The target is prostate and testis expressed protein 1-like, from Canidae.

Target sequence: MTEIIQCRMCHLQFPGEKCSRGRGFCIATENEVCMTGRIFKKDGTPWLTFMGCLEKCANVDKIKWSIYLVKFRCCRGYDLCNESL

Starting antibody Fv, with heavy (HC) and light (LC) chains each numbered sequentially: VH: EVQLQESGPSLVKPSQTLSLTCSVTGDSVSRNKYSWIRKFPGNKLEYMGYIINNGGTYYHPSLKSRISITRDTSKNQYYLQLNSVTTEDTATYYCARGGMDYWGQGTSVTVSS VL: DIVLTQSPATLSVTPGDSVSLSCRASQSIDVLLHWYQQKSHESPRLLIKYAKYRMSGIPSRFSGSGSGTDFTLSINSVETEDFGMYFCQQSETKSLTFGGGTKLEIK

Predicted starting complex, target first:
């Protein structure tokens, strides 16, 4: 059986702050997982965090995206597991 | 296939500590959320708490002073310890995984002198 | 704690009847309401998750609806194996709570 889980949703979160835009949750179906994405400036300074449900999520460490670095983390074990990533 | 099985004493005296074991097969106790739930006489269900993959725990506030949930990853088991029991703790105790889509069979515990 | 009130406490029906079971929350829980069946001497069985998502292996005669504070489990054409207890459960807070249950019994 494929578990349906609740994931934290946040479209925009700044370092050290609560979600400033799009706070809620989404329901991840059997093809989706919970995810947390983090964006860093090139010097490693944290910039933005976002959370949601995603198909084909893979854990990645600080890949280049324009002048930024992006980190992804995925989980599906229990409700809101992506809040602690 | 995930299976959960409760074990422990069926009779405990008041003021003693109730200790139960949940044996897990088909999954690792360190890779998911594992919970304890109990059902009182009269069909009332109570969520007691959980342990998650990083070892963090949550306990229902009404039980927080006397409950402990731990695990042993080498045995693939997790445990309930409930201190200072009274007759009001008489219930069927269940272990459950994740979003509680997998439950053990339950174990009946009576607290009586 | 969020209180879940289930009604009626008992439903007596004949196989083939269609029924609706109510669960009402003391505050909004969005869609974070789940339904369980428990037959005598068995563990609870998860039927519906997040108000409306039927679990794999659950017959299509079971359906759920609602959001906010009012939720319904519907059984279209009750079968003899459906008799037993039904519980709703909320997961809006970490202090998960269950409703008091509805007993579905043969008339």

All structures are computed, and whether a substitution strengthens, weakens or maintains binding is a prediction, not a measurement.

The first mutant, HC Tyr102Phe, leaves predicted affinity essentially unchanged. This CDR-H3 position makes no persistent contact with the target as either tyrosine or phenylalanine, which probably explains why the hydroxyl is dispensable. Elsewhere, LC Val31 loses its contact with target Phe25 at no evident cost. The starting design remains the template.

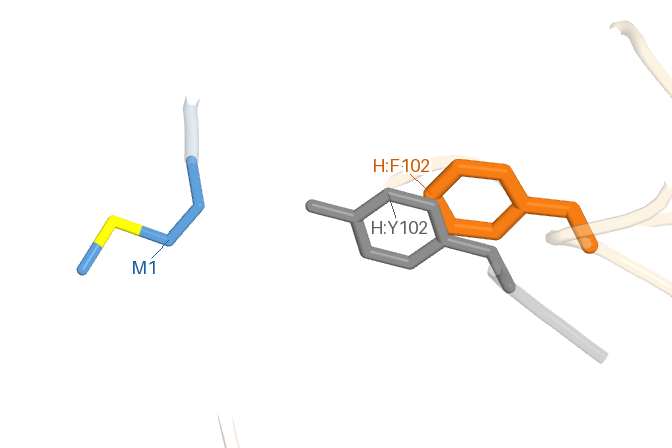
HC Tyr102Phe is shown with target Met1, with the old side chain in gray, the new one in orange and the target in blue. Dashes in these pictures mark polar contacts in a single prediction; the text follows the consensus of the predictions, so the two can differ.

The double mutant LC Tyr50Ser/Ser56Tyr is predicted to destabilize the complex. In the template's CDR-L2, LC Tyr50 lies against target Ile4, Ile5, Gln6 and Ile27 and hydrogen-bonds to the Gln6 backbone and to Asp79, while LC Ser56 touches target Met1. The mutant cannot be placed reliably on the target, so its contacts are unknown. Loss of the well-connected tyrosine is a likely cause, although this pair alone cannot separate the two effects.

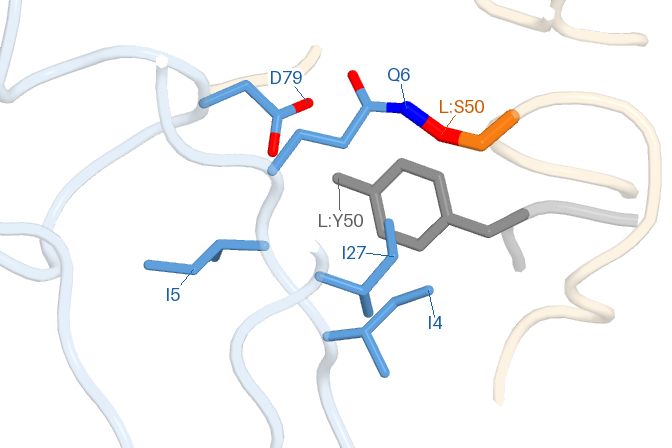
LC Tyr50Ser from the double mutant is shown with target Ile4, Ile5, Gln6, Ile27 and Asp79.

On its own, LC Tyr50Ser also lowers predicted affinity, and again no dependable binding geometry emerges. This substitution is therefore harmful without any change at LC position 56. Serine retains a hydroxyl, but it is probably too short to reach the polar partners of tyrosine, and it has no ring to cover the target's isoleucines. The template keeps LC Tyr50.

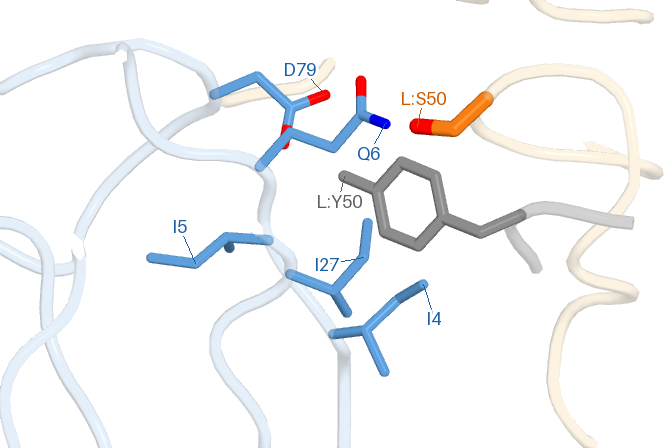
The single substitution LC Tyr50Ser is shown with target Ile4, Ile5, Gln6, Ile27 and Asp79.

HC Asn53Asp, in CDR-H2, is predicted to stabilize the complex. The asparagine hydrogen-bonds to target Tyr78, and the aspartate preserves that bond while also packing against the tyrosine. The two side chains are nearly the same size, but a carboxylate is a stronger acceptor for a phenolic hydroxyl than an amide is, which may account for the gain. This mutant becomes the template.

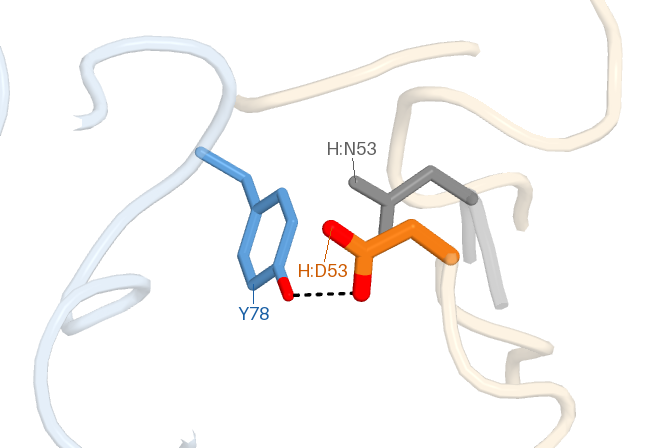
HC Asn53Asp is shown beside target Tyr78.

With LC Tyr53Ile, predicted affinity is much lower. In the template, this CDR-L2 tyrosine rests against target Ile4, whereas the mutant has no trustworthy bound model. Hydrophobic character alone appears insufficient here, perhaps because a short, branched side chain cannot reproduce the reach and flat face of the ring.

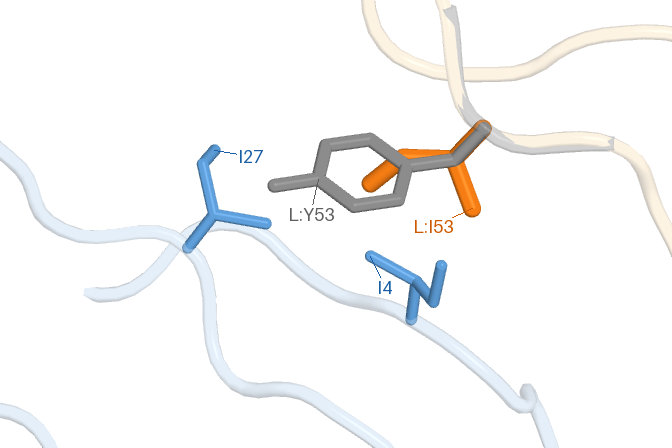
LC Tyr53Ile, superimposed on the template's pose, is shown with target Ile4 and Ile27.

LC Tyr53Gln is likewise predicted to destabilize the complex strongly. Glutamine is flexible and can form hydrogen bonds, but the mutant's position on the target is too uncertain to show what replaces the packing against target Ile4. Since an aliphatic and a polar replacement both fare badly, the aromatic ring is probably the important feature, and LC Tyr53 is retained.

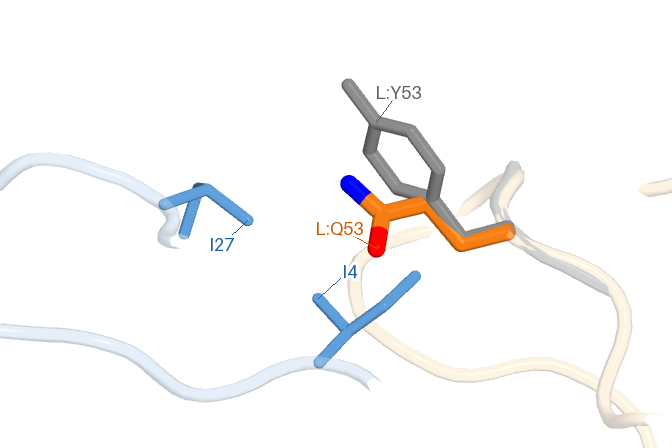
LC Tyr53Gln, superimposed on the template's pose, is shown with target Ile4 and Ile27.

LC Ser56His has no appreciable effect on predicted affinity. In the current template, the serine hydrogen-bonds to target Glu3 through both its backbone and its side chain. Histidine keeps only the backbone interaction, suggesting that the bond from the serine hydroxyl contributes little. The substitution is not carried forward.

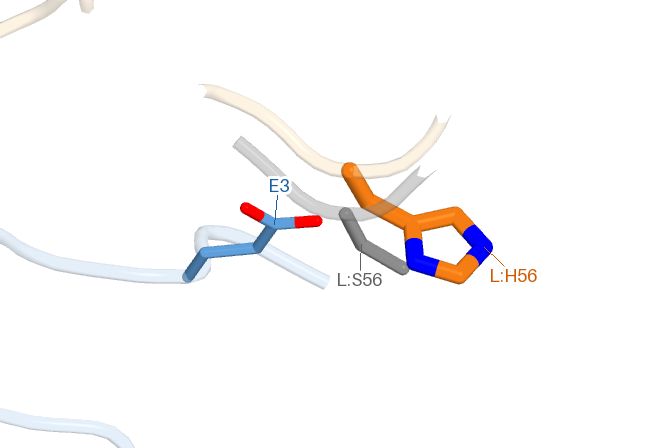
LC Ser56His is shown beside target Glu3.

In CDR-L1, LC Leu32Ala sharply lowers predicted affinity. The leucine sits against target Gln6 and Phe25, and without it the model does not settle on a credible complex. Truncation to a methyl group presumably removes the nonpolar surface that meets the phenylalanine ring and leaves a gap in the interface.

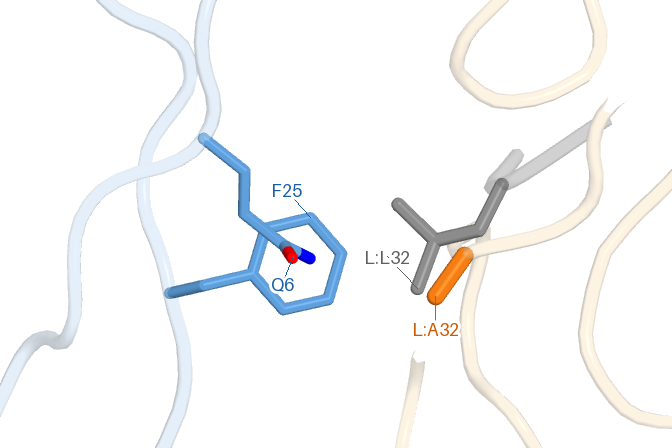
LC Leu32Ala is shown with target Gln6 and Phe25.

For HC Asp101Glu/LC Lys49Arg, predicted affinity is higher. HC Asp101, in CDR-H3, only grazes target Met1 and Thr2, whereas glutamate, longer by a methylene group, packs against Thr2 and hydrogen-bonds to it. At LC framework position 49, arginine preserves the lysine's hydrogen bond to the target Ile4 backbone and its salt bridge with target Asp79. LC Met55 also gains contact with target Glu3. Closer engagement of the target's N-terminal segment may explain the improvement, but neither substitution is tested alone, so neither can be given the credit. Both enter the template.

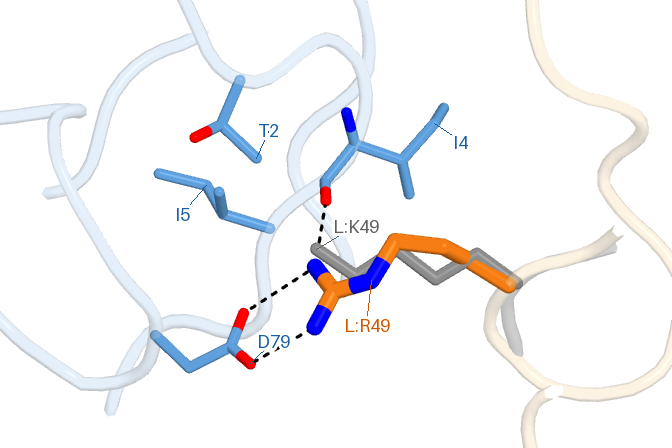
LC Lys49Arg from the double mutant is shown with target Thr2, Ile4, Ile5 and Asp79.

HC Asp53Trp is predicted to destabilize the complex. Like the aspartate, tryptophan packs against and hydrogen-bonds to target Tyr78, and it extends both kinds of interaction to target Ser84. HC Glu101 also gains a hydrogen bond to the target Thr2 backbone. These added contacts do not explain the decline. A compact carboxylate may simply be a better partner for Tyr78 than a bulky indole, and HC Asp53 stays.

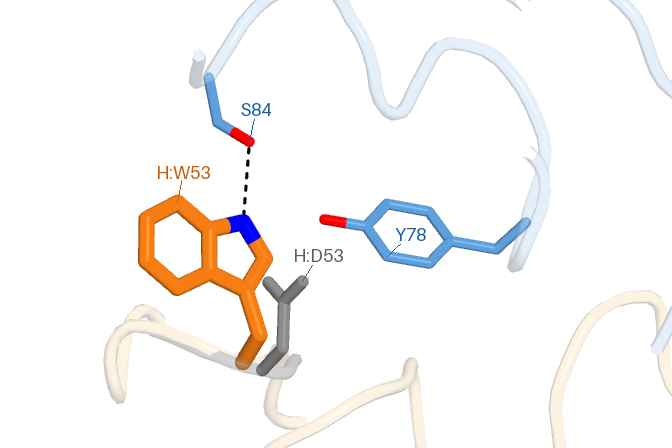
HC Asp53Trp is shown with target Tyr78 and Ser84.

The CDR-H1 substitution HC Lys33Arg is predicted to be neutral. Both side chains lie against target Tyr78, and the guanidinium group adds no new interaction. Either long, positively charged residue seems able to flank the aromatic ring, so the template keeps its lysine.

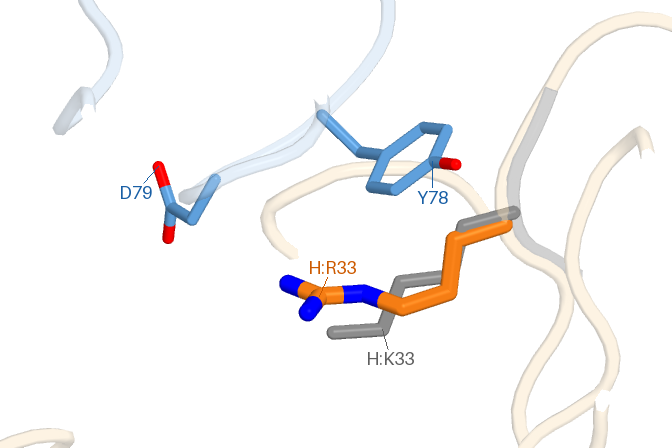
HC Lys33Arg is shown with target Tyr78 and Asp79.

LC Leu32Ile/Tyr53Val gives a much lower predicted affinity. The original residues contact target Gln6 and Phe25 (LC Leu32) and target Ile4 (LC Tyr53), and no reliable arrangement is found for the mutant. The outcome agrees with the earlier losses on removing the LC Tyr53 ring. Because the substitutions occur together, it remains unknown whether isoleucine alone would be tolerated at LC position 32.

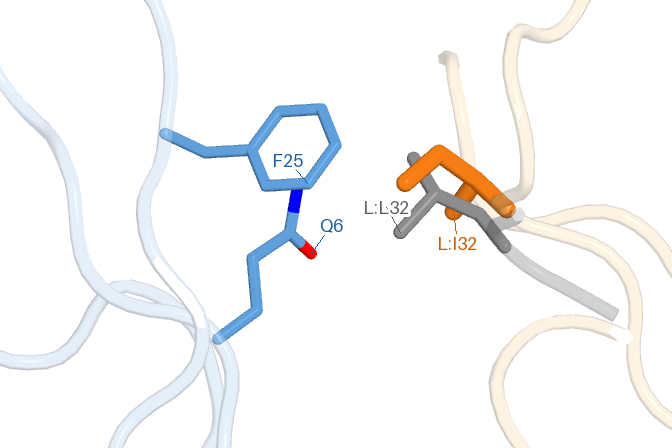
LC Leu32Ile from the double mutant is shown with target Gln6 and Phe25.

HC Gly99Asn, in CDR-H3, is predicted to stabilize the complex substantially. Glycine makes only marginal contact with target Thr2. Asparagine packs against target Tyr78 and Asp79 and hydrogen-bonds to both the backbone and the side chain of Asp79. Its amide can donate and accept hydrogen bonds, which appears well suited to this polar loop. HC Glu101 no longer packs against target Thr2, and LC Arg49 loses its bond to the target Ile4 backbone, but the new interactions seem to outweigh these losses. The mutant is adopted as the template.

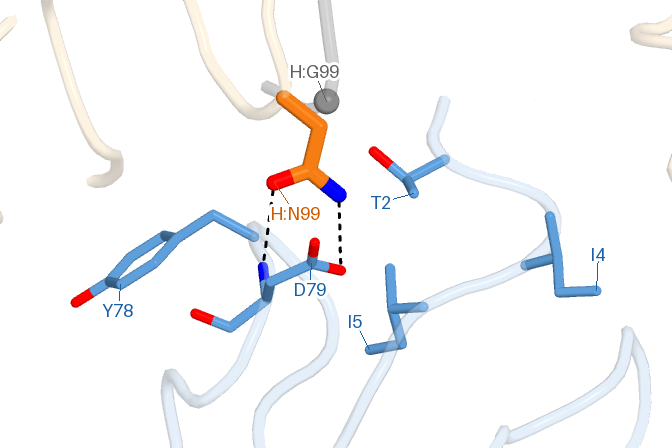
HC Gly99Asn is shown with target Thr2, Ile4, Ile5, Tyr78 and Asp79.

With LC Ser91Arg, in CDR-L3, predicted affinity is lower. The serine scarcely reaches target Gln6 and Asp79, while arginine forms a salt bridge with Asp79. However, LC Arg49 loses its own salt bridge to that residue, and HC Asn32 loses contact with target Gly77. The new arginine probably competes for a carboxylate that is already well paired, and its bulk may disturb the surrounding fit. The serine is retained.

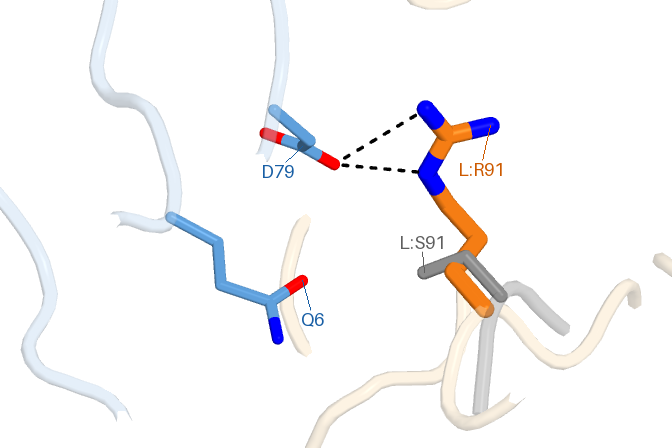
LC Ser91Arg is shown with target Gln6 and Asp79.

HC Asn99Val is predicted to destabilize the complex markedly. Valine still touches target Tyr78, but it gives up the packing and hydrogen bonding with target Asp79. LC Arg49 recovers its bond to the target Ile4 backbone, which does not make up the difference. Taken with the glycine comparison, this suggests that the value of HC Asn99 lies mainly in its polar fit to Asp79, and that merely occupying the space is insufficient.

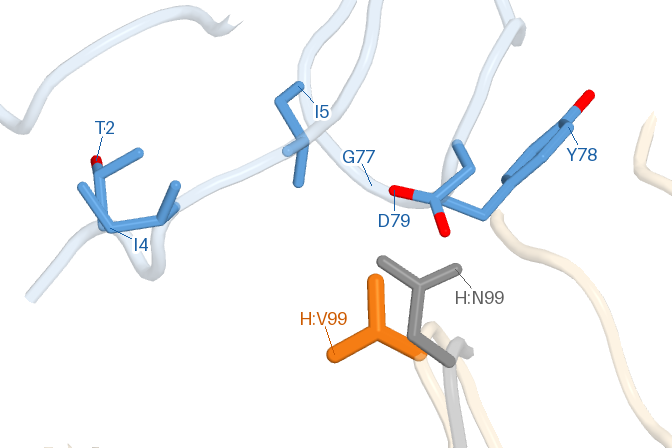
HC Asn99Val is shown with target Thr2, Ile4, Ile5, Gly77, Tyr78 and Asp79.

LC Leu32Thr lowers predicted affinity. Where leucine meets both target Gln6 and Phe25, the smaller, more polar threonine only brushes Gln6. The contacts of LC Tyr50 also rearrange: it gains a hydrogen bond to the target Gln6 side chain and packing against Asp79, but loses its bond to the Gln6 backbone and its contact with Ile5. As with alanine, the likely problem is too little nonpolar reach toward Phe25, and the template is unchanged.

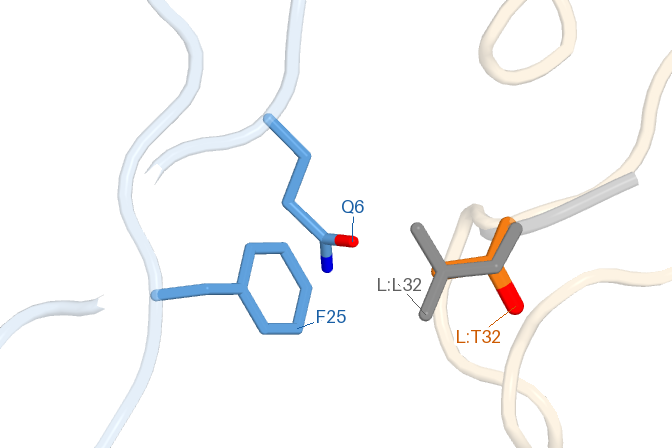
LC Leu32Thr is shown with target Gln6 and Phe25.

The best design overall carries HC Asn53Asp/Gly99Asn/Asp101Glu and LC Lys49Arg. Its predicted affinity is much higher than that of the starting design, and its interface is modelled with moderate confidence.

Final sequence: VH: EVQLQESGPSLVKPSQTLSLTCSVTGDSVSRNKYSWIRKFPGNKLEYMGYIIDNGGTYYHPSLKSRISITRDTSKNQYYLQLNSVTTEDTATYYCARGNMEYWGQGTSVTVSS VL: DIVLTQSPATLSVTPGDSVSLSCRASQSIDVLLHWYQQKSHESPRLLIRYAKYRMSGIPSRFSGSGSGTDFTLSINSVETEDFGMYFCQQSETKSLTFGGGTKLEIK

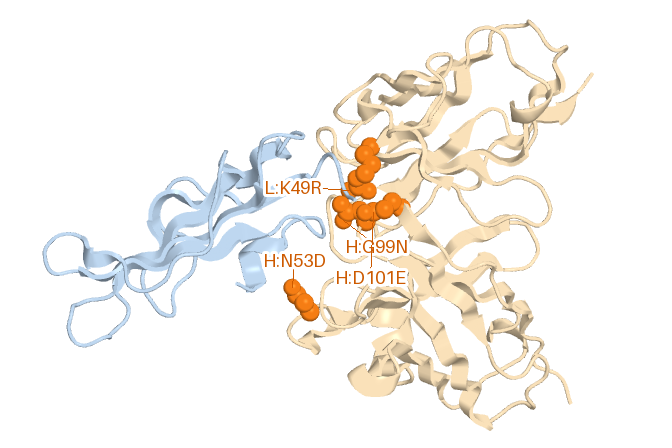
The whole final complex is shown with the target in pale blue, the binder in pale orange and the side chains that differ from the start as orange spheres.

The predictions favor a binder that meets the target's Gly77–Asp79 loop with well-matched polar groups. A small amide at HC position 99 hydrogen-bonds to target Asp79 and provides the largest predicted gain, while LC Arg49 supplies the opposite charge. Target Tyr78 is best served by aspartate at HC position 53 among the residues tried, with HC Ile52 and either lysine or arginine at HC position 33 alongside, and HC Asn32 touches target Gly77. HC Glu101 and LC Arg49 are supported as an improvement only as a pair.

Across target Ile4, Ile5, Gln6, Phe25 and Ile27, the predictions favor aromatic and nonpolar bulk, with tyrosines at LC positions 50 and 53 and leucine at LC position 32. HC position 102 and LC position 56 tolerate phenylalanine and histidine, respectively, without benefit. The changes to avoid are removing either of those LC tyrosine rings, shortening LC Leu32, replacing the HC Asn99 amide with a nonpolar group such as valine, and introducing tryptophan at HC position 53 or arginine at LC position 91, where new contacts come with lower predicted affinity.